# Designing an antibody Fv against a DUF4351 protein

The target is a DUF4351 domain-containing protein from Streptosporangiales.

Target sequence: MASRTYEYKSEFARKYVAEGEARGEARGEARGMAKVILRAMAARGVAVSEEVRERIASCTSIDQLEAWGDRVAFVDSAEELFD

Starting Fv, numbered sequentially along each chain: VH: QVQLVQSGAEVKKPGSSVKVSCKASGGDFSKRSIGWVRQAPGQGLEWVGSVHMGSGKANYARKFQGRVTITADKSSNIAYMELTSLRFEDTAVYYCARLSRGGYPTPGGEVVGGKSVWGQGTTVTVSS VL: QSALTQPPSASGSPGQSVTISCTGTYNDVGPIRLASWYQQHAGKVPKLMIFEAKNRPSGVPDRFSGSKSGNTASLTVSGLQAEDEADYYCSSLDLSERAVVFGGGTKLTVL

All structures and binding effects described here come from computation rather than experiment.

## CDR-H3 and the neighbouring loops

The first variant mutates VH Ser50 to Thr and VL Ala99 to Phe, and is predicted to destabilize the complex. Both original residues are small and only graze target Phe74. With the larger pair, the model cannot place the antibody reliably. Crowding is a plausible cause, though neither mutation can be singled out. The starting design is retained.

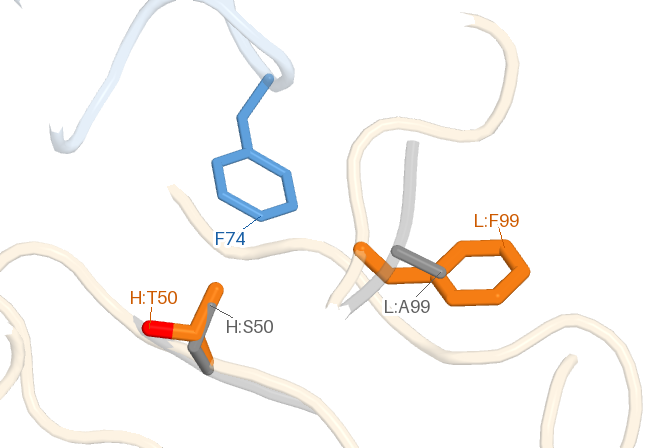
VL Ala99 to Phe and VH Ser50 to Thr are laid onto the earlier pose near target Phe74, with old side chains gray, new ones orange and the target blue. Only one of the repeated predictions is pictured each time, with dashes for its possible hydrogen bonds; a bond that most other predictions lack is treated as absent in the text.

Mutating VH Arg101 to Leu leaves predicted binding about the same. The arginine skims target Glu66, Gly69 and Asp70, whereas the leucine rests against target Phe74 in a shifted pose. CDR-H3 gains packing against target Glu25 and Glu29, but VH Tyr104 leaves target Ile62 and VL Leu95 leaves target Ala40. Gains and losses appear to cancel, and the mutation is not kept.

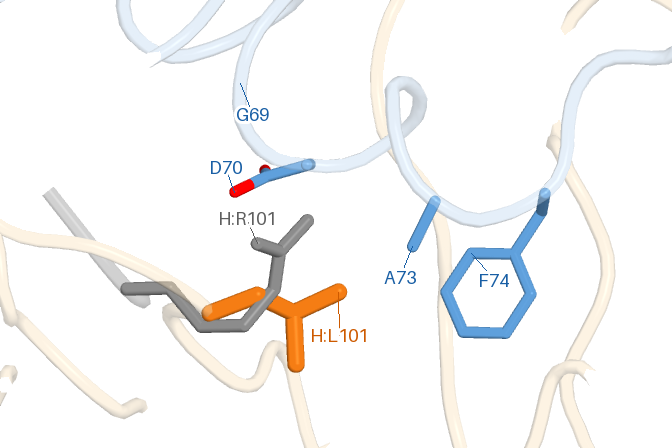
VH Arg101 to Leu is shown with target Gly69, Asp70, Ala73 and Phe74, the old binder laid onto the new pose.

The next variant combines VH Arg101 to Phe, VL Gly30 to Val, VL Arg33 to Tyr and VL Glu52 to Arg, and the predicted effect is positive. Previously, VL Arg33 lay near target Arg39 and VL Glu52 near target Glu29, in each case pairing like charges. Now VL Tyr33 packs against target Val36 and Arg39, while VL Arg52 forms a salt bridge with target Glu29 and leans on target Met33. VH Phe101 only brushes that methionine, and VL position 30 has no lasting contact either way. Replacing repulsion with packing and attraction is the likely explanation, although no mutation is isolated. All four are carried forward.

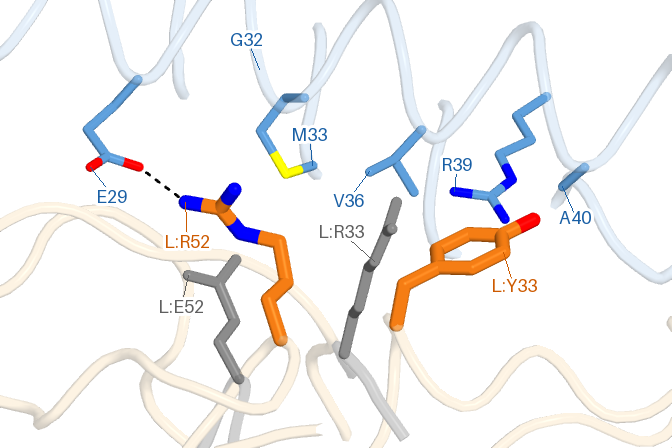
VL Arg33 to Tyr and VL Glu52 to Arg appear with target Glu29, Met33, Val36 and Arg39.

VH Ser100 to Ala is predicted to stabilize the complex. The serine's hydrogen bond to target Glu66 disappears and the alanine makes no steady contact, but the backbone of VH Gly103 gains a hydrogen bond to target Glu29. An interfacial hydroxyl must give up water to bond with a partner, so it may contribute little, and removing it may let the loop settle differently. This becomes the best design so far.

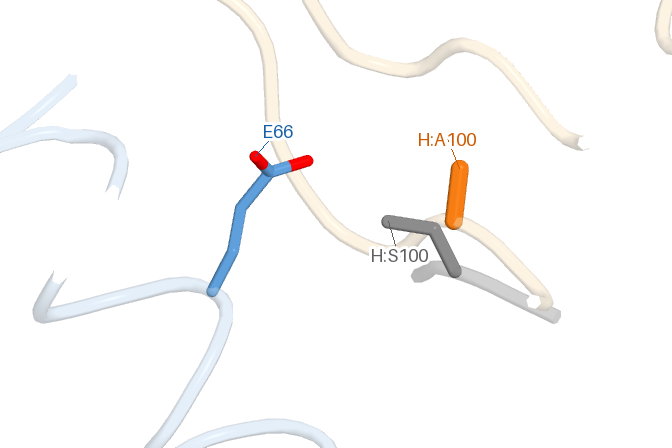
VH Ser100 to Ala is shown beside target Glu66.

## The CDR1 loops and their surroundings

With VL Tyr33 mutated to Ala, the antibody is less likely to bind, by the model. The ring lay against target Val36 and Arg39, while the methyl group scarcely reaches the valine. VH Lys57 also loses its hydrogen bond to the backbone of target Phe74. The ring's broad surface seems useful, and the tyrosine stays.

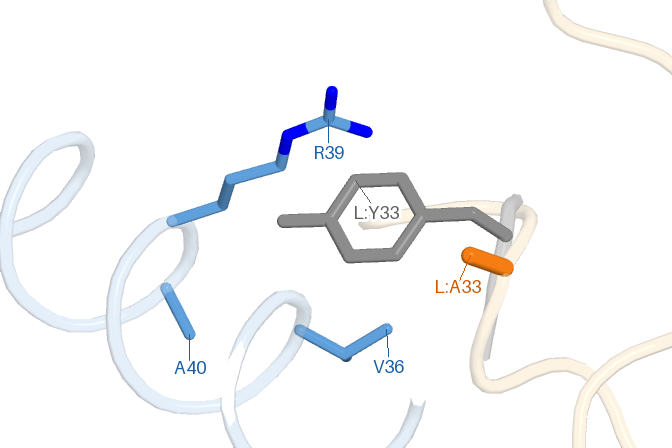
VL Tyr33 to Ala is shown with target Val36, Arg39 and Ala40.

Together, VH Arg32 to Asn, VL Asp28 to Ile, VL Leu34 to Thr and VL Val100 to Met have a strongly negative predicted effect. VH Arg32 forms salt bridges with target Glu66 and Asp70, whereas the shorter, neutral asparagine offers only a hydrogen bond to the aspartate. Neighbouring VH Ser33 loses its hold on target Asp70, and VL Thr34 hardly meets target Val36, where the leucine packed. The other two positions are peripheral. Lost charge pairing and packing probably both contribute, and the variant is dropped.

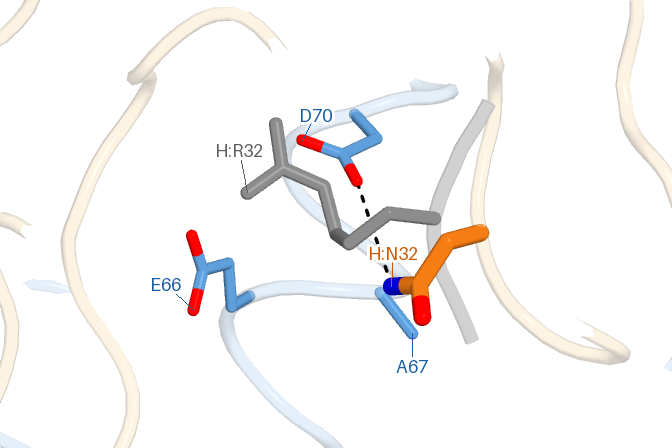
VH Arg32 to Asn is shown with target Glu66, Ala67 and Asp70.

Pairing VH His52 to Phe with VL Asn55 to His is predicted to destabilize the complex. Little changes locally: either VH ring lies against target Arg71, and either VL residue just grazes target Glu29. Nearby, however, target Asp70 loses its salt bridge with VH Arg32 and its hydrogen bond to the VH Ser33 backbone. The cost may therefore be indirect, and neither mutation is kept.

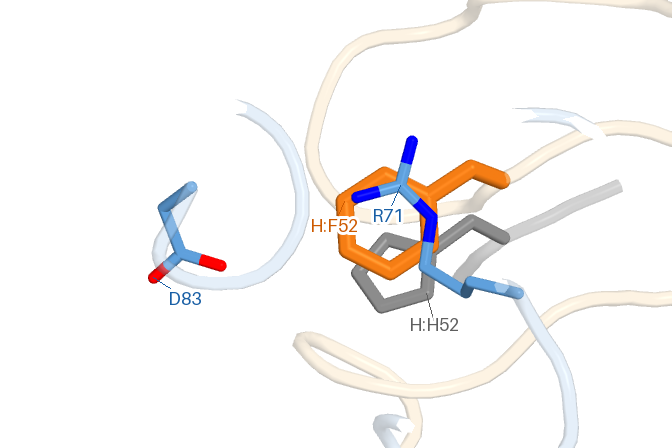
VH His52 to Phe appears with target Arg71 and Asp83.

For VH Arg32 to His with VL Asp28 to Glu, the predicted effect is negative. The longer VL Glu28 reaches target Arg39 to form a salt bridge. The mostly neutral histidine, however, keeps only the packing against target Ala67 and gives up the bridges to target Glu66 and Asp70. The backbone hydrogen bonds of VH Ser33 and VH Gly103 also go. The new ion pair apparently cannot repay these losses, and the variant is set aside.

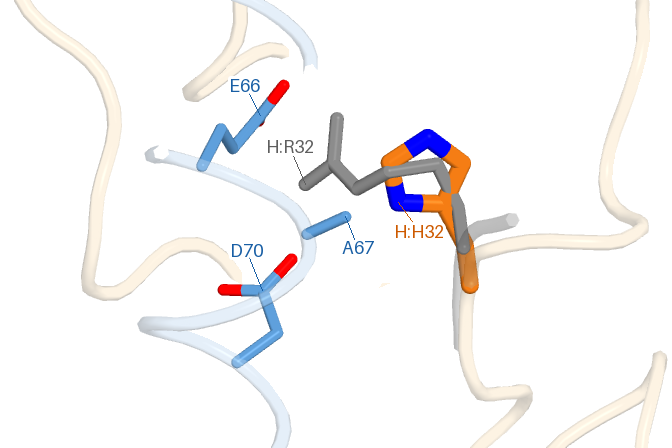
VH Arg32 to His is shown with target Glu66, Ala67 and Asp70.

Combining VH Gly103 to Ala with VL Tyr33 to Arg makes binding much less likely, by the model. The backbone hydrogen bond from VH Gly103 to target Glu29 is lost, perhaps because alanine restricts the loop's shape. VL Arg33 replaces ring packing with a positive charge close to target Arg39. Either change could be costly, and both are discarded.

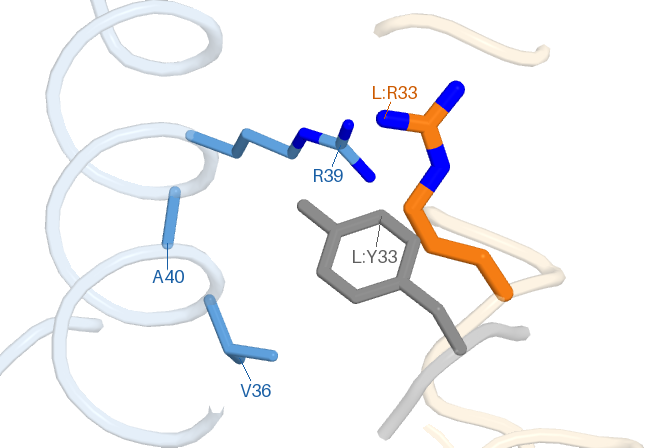
VL Tyr33 to Arg appears with target Val36, Arg39 and Ala40.

## Nonpolar contacts of CDR-L3, CDR-L1 and CDR-H3

VH Thr106 to Phe with VL Leu93 to Val is predicted to destabilize the complex greatly. The threonine only brushed target Ala22, the phenylalanine finds no steady partner, and VL Val93 still packs against target Ala73. These local contacts explain little. Farther away, VH Arg32 trades its salt bridge with target Asp70 for one with target Asp63, and VH Lys57 loses its bond to the backbone of target Phe74, suggesting a wider disturbance. The best design so far stands.

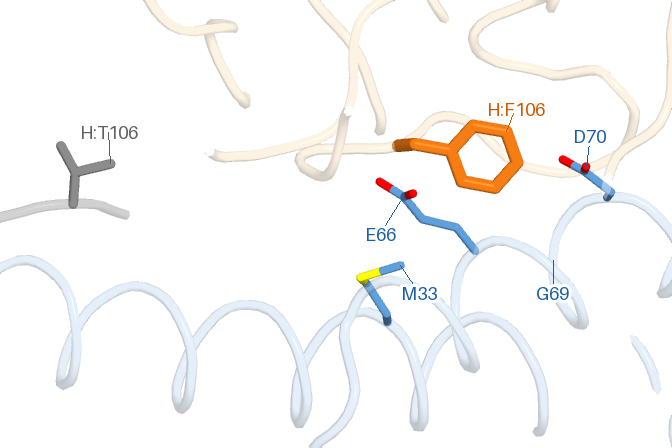
VH Thr106 to Phe is shown with target Met33, Glu66, Gly69 and Asp70, the old binder laid onto the new pose.

On its own, VL Tyr33 to Ile has a strongly negative predicted effect. Isoleucine keeps the contact with target Val36 but loses target Arg39, and added packing of VL Arg52 against target Met33 does not compensate. A flat ring may suit the arginine better than a branched aliphatic chain does. The contacts do not explain why the penalty exceeds that of alanine. Tyrosine is again retained.

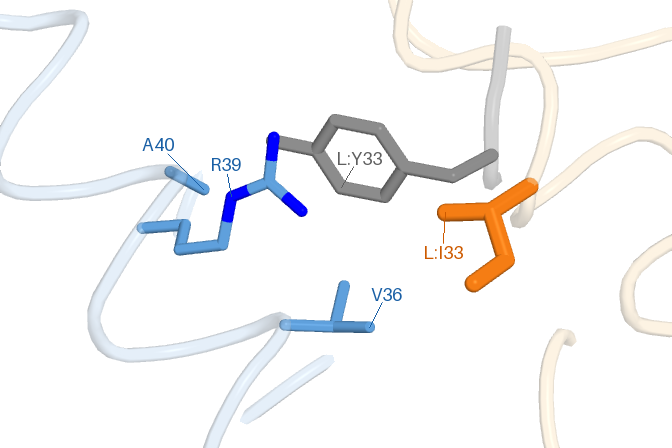
VL Tyr33 to Ile is shown with target Val36, Arg39 and Ala40.

A variant carrying VH Lys31 to Phe, VH Tyr104 to Lys, VL Asp28 to Ile and VL Leu95 to Ile is far less likely to bind, by the model. VH Tyr104 lay against target Ala26, Glu29 and Ile62, and the lysine holds none of them. VL Ile95 keeps target Arg44 and Ala73 but loses target Ala40. The other two sites lose only faint contacts, while CDR-H3 gives up backbone hydrogen bonds to target Glu29 and Glu66. Reduced packing is a plausible cause, and nothing is carried forward.

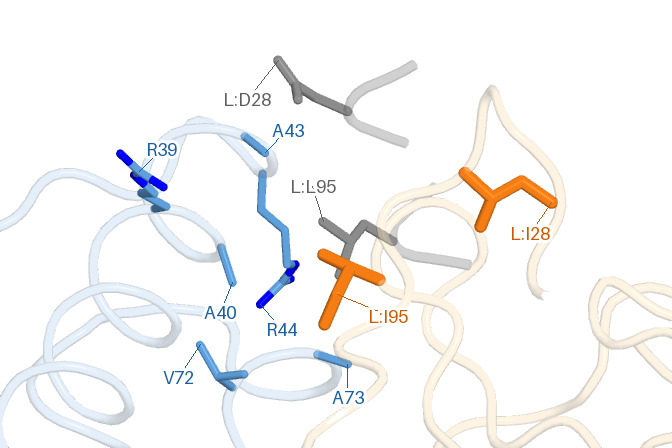
VL Leu95 to Ile and VL Asp28 to Ile appear with target Arg39, Ala40, Ala43, Arg44 and Ala73.

## The CDR-L2 edge and the central loops

Mutating VL Phe51 to Trp and VL Asn55 to Lys is predicted to stabilize the complex. Both old residues lightly touched target Glu29. The tryptophan, a framework residue, has no steady contact, and the lysine only grazes target Ala22. The pose shifts, bringing VH Tyr104 onto target Val36 and breaking the hydrogen bond between VH Gly103 and target Glu29. Direct contacts do not account for the gain, which may come from this repositioning. The variant becomes the best design so far.

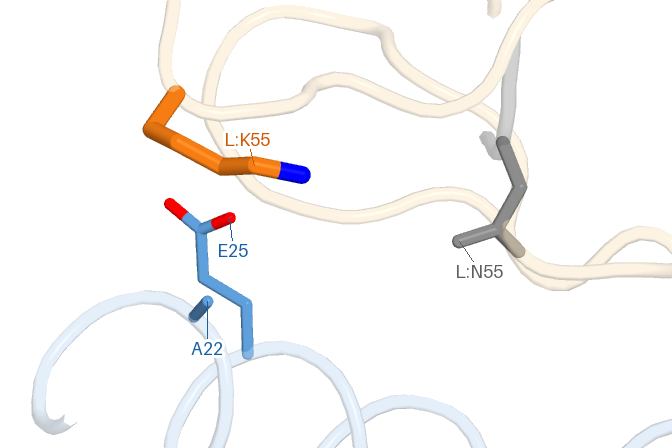
VL Asn55 to Lys is shown with target Ala22 and Glu25, the old binder laid onto the new pose.

The predicted effect of VH Ser33 to Arg with VL Tyr33 to Arg is strongly negative. The antibody adopts a different pose, in which VH Arg33 lies on target Phe74 instead of holding target Asp70 as the serine did. VL Arg33 abandons target Val36 and Arg39 and pairs with target Glu29 and Glu66. New salt bridges seem a poor exchange for the established fit, and the variant is rejected.

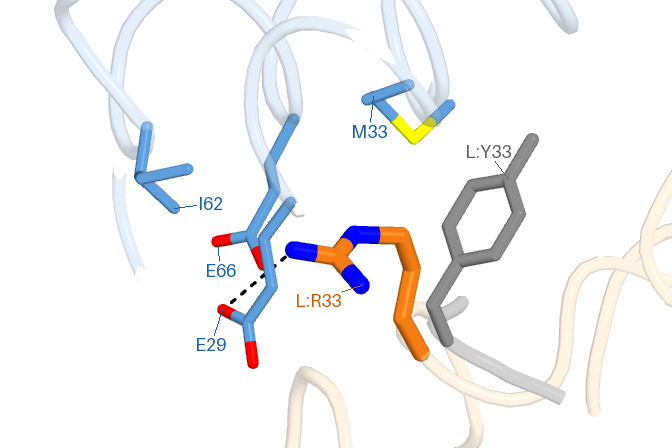
VL Tyr33 to Arg is shown with target Glu29, Met33, Ile62 and Glu66, the old binder laid onto the new pose.

VH Phe101 to Ser alone is predicted to destabilize the complex severely. In the best design so far, the ring packs against target Gly69, and with serine no dependable pose emerges. Glycine leaves a shallow hollow on a helix, which a large side chain can cover and serine probably cannot. The phenylalanine stays.

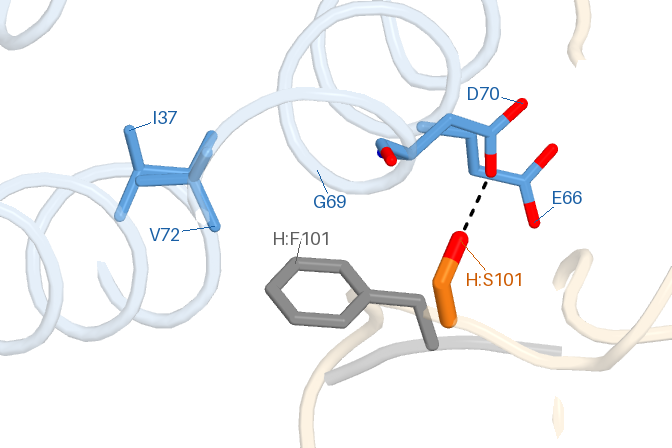
VH Phe101 to Ser appears with target Ile37, Glu66, Gly69, Asp70 and Val72.

By the model, binding is less likely with VH Gly102 to Val, VH Tyr104 to Asn, VL Tyr33 to His and VL Leu34 to Tyr. VH Val102 gains packing on target Gly69, and VH Asn104 makes a backbone hydrogen bond to target Glu66. VL Tyr34 keeps the leucine's contact with target Val36, bonds to its backbone and reaches target Ala40. However, VH Asn104 leaves that valine and VL His33 hardly touches it. Losing the two original tyrosines may outweigh the additions, and the variant is not adopted.

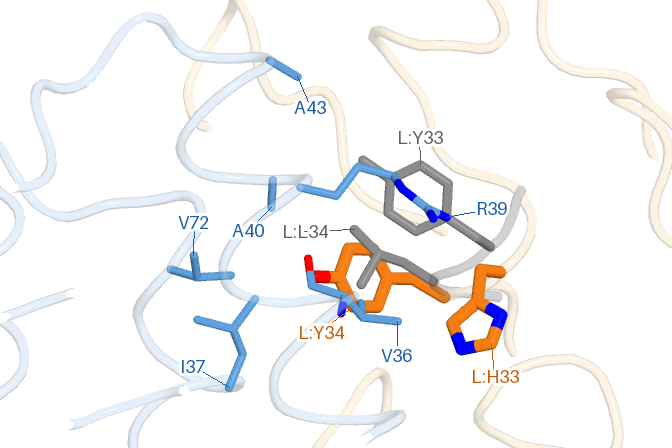
VL Tyr33 to His and VL Leu34 to Tyr are shown with target Val36, Ile37, Arg39 and Ala40.

## Around the target's Phe74 loop

Introducing VH Val112 to Asp, VH Gly113 to Leu, VL Arg52 to Tyr and VL Arg98 to Gln has a large negative predicted effect. VL Tyr52 packs against target Val36 in place of the salt bridge to target Glu29. VL Gln98 removes a like charge near target Arg44 and bonds to the backbone of target Phe74, but forfeits the bridge to target Asp76. Neither new VH residue makes steady contact, and in the shifted pose VH Ser33 leaves target Asp70. The lost ion pairs may matter most, despite a new one between VH Lys115 and target Glu66. All four mutations are dropped.

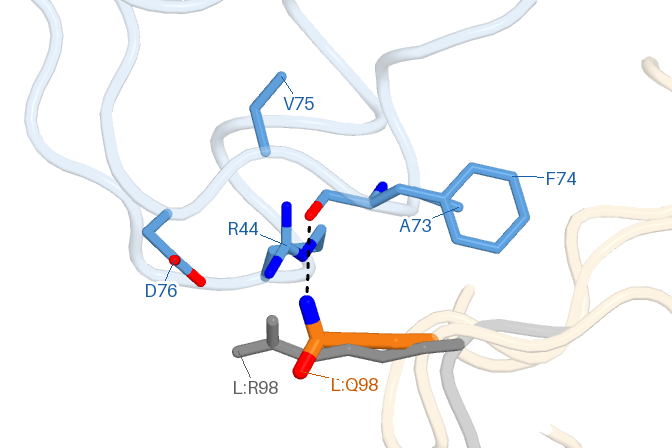
VL Arg98 to Gln appears with target Arg44, Ala73, Phe74 and Asp76.

VH Ser55 to Tyr, VH Tyr104 to Phe, VH Gly113 to Asp and VL Ala99 to Pro are together predicted to destabilize the complex greatly. Where the serine just reached target Arg71, VH Tyr55 packs against target Arg71, Phe74, Val75 and Glu80, and hydrogen bonds to the glutamate. VH Phe104 stays on target Val36, and the other two sites make little or no contact. The pose shifts, however, and VH Arg32 loses packing on target Glu66 and Ala67 while VH Ser33 loses its bond to target Asp70. Disturbing CDR-H1 may cost more than the new contacts supply, and the variant is discarded.

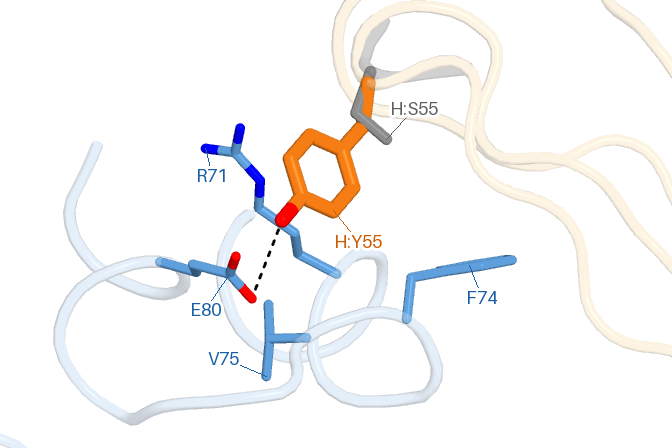
VH Ser55 to Tyr is shown with target Arg71, Phe74, Val75 and Glu80, the old binder laid onto the new pose.

## The whole interface

The best design overall carries Ser100 to Ala and Arg101 to Phe in VH, together with Gly30 to Val, Arg33 to Tyr, Phe51 to Trp, Glu52 to Arg and Asn55 to Lys in VL. By the model it is far more likely to bind than the starting design, with moderate confidence in the interface.

Final sequence: VH: QVQLVQSGAEVKKPGSSVKVSCKASGGDFSKRSIGWVRQAPGQGLEWVGSVHMGSGKANYARKFQGRVTITADKSSNIAYMELTSLRFEDTAVYYCARLAFGGYPTPGGEVVGGKSVWGQGTTVTVSS VL: QSALTQPPSASGSPGQSVTISCTGTYNDVVPIYLASWYQQHAGKVPKLMIWRAKKRPSGVPDRFSGSKSGNTASLTVSGLQAEDEADYYCSSLDLSERAVVFGGGTKLTVL

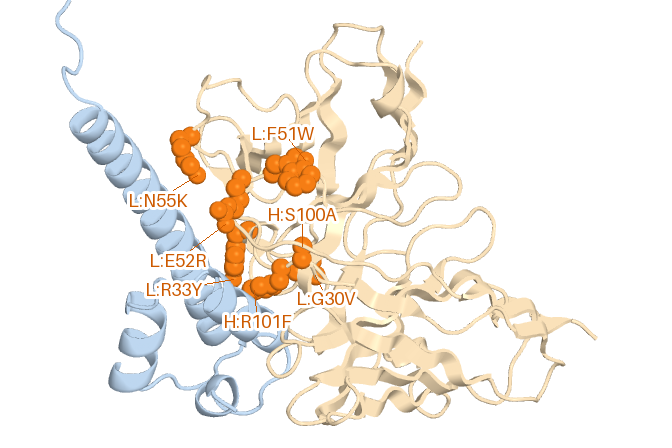
The final complex is shown with the target pale blue, the binder pale orange and the side chains that differ from the start as orange spheres.

The predictions favor positive side chains facing the target's acidic residues: VH Arg32 at target Glu66 and Asp70, VL Arg52 at target Glu29, and VH Lys57 and VL Arg98 at target Asp76. This preference is inferred from contacts and combined mutations, as none of these residues was changed alone. A small residue such as VH Ser33, with its backbone bonded to target Asp70, appears to support the arrangement.

Single mutations give firmer support for tyrosine at VL position 33 against target Val36 and Arg39, a bulky residue such as phenylalanine at VH position 101 over target Gly69, and alanine rather than serine at VH position 100. Further modelled packing comes from VH Tyr104 and VL Leu34 on target Val36, VL Leu93 and VL Leu95 on target Ala73, and VH Trp47 on target Phe74.

The predictions argue against like charges beside target Arg39 or Glu29, against removing the central aromatic rings, and against new contacts gained at the price of CDR-H1's hold on target Asp70.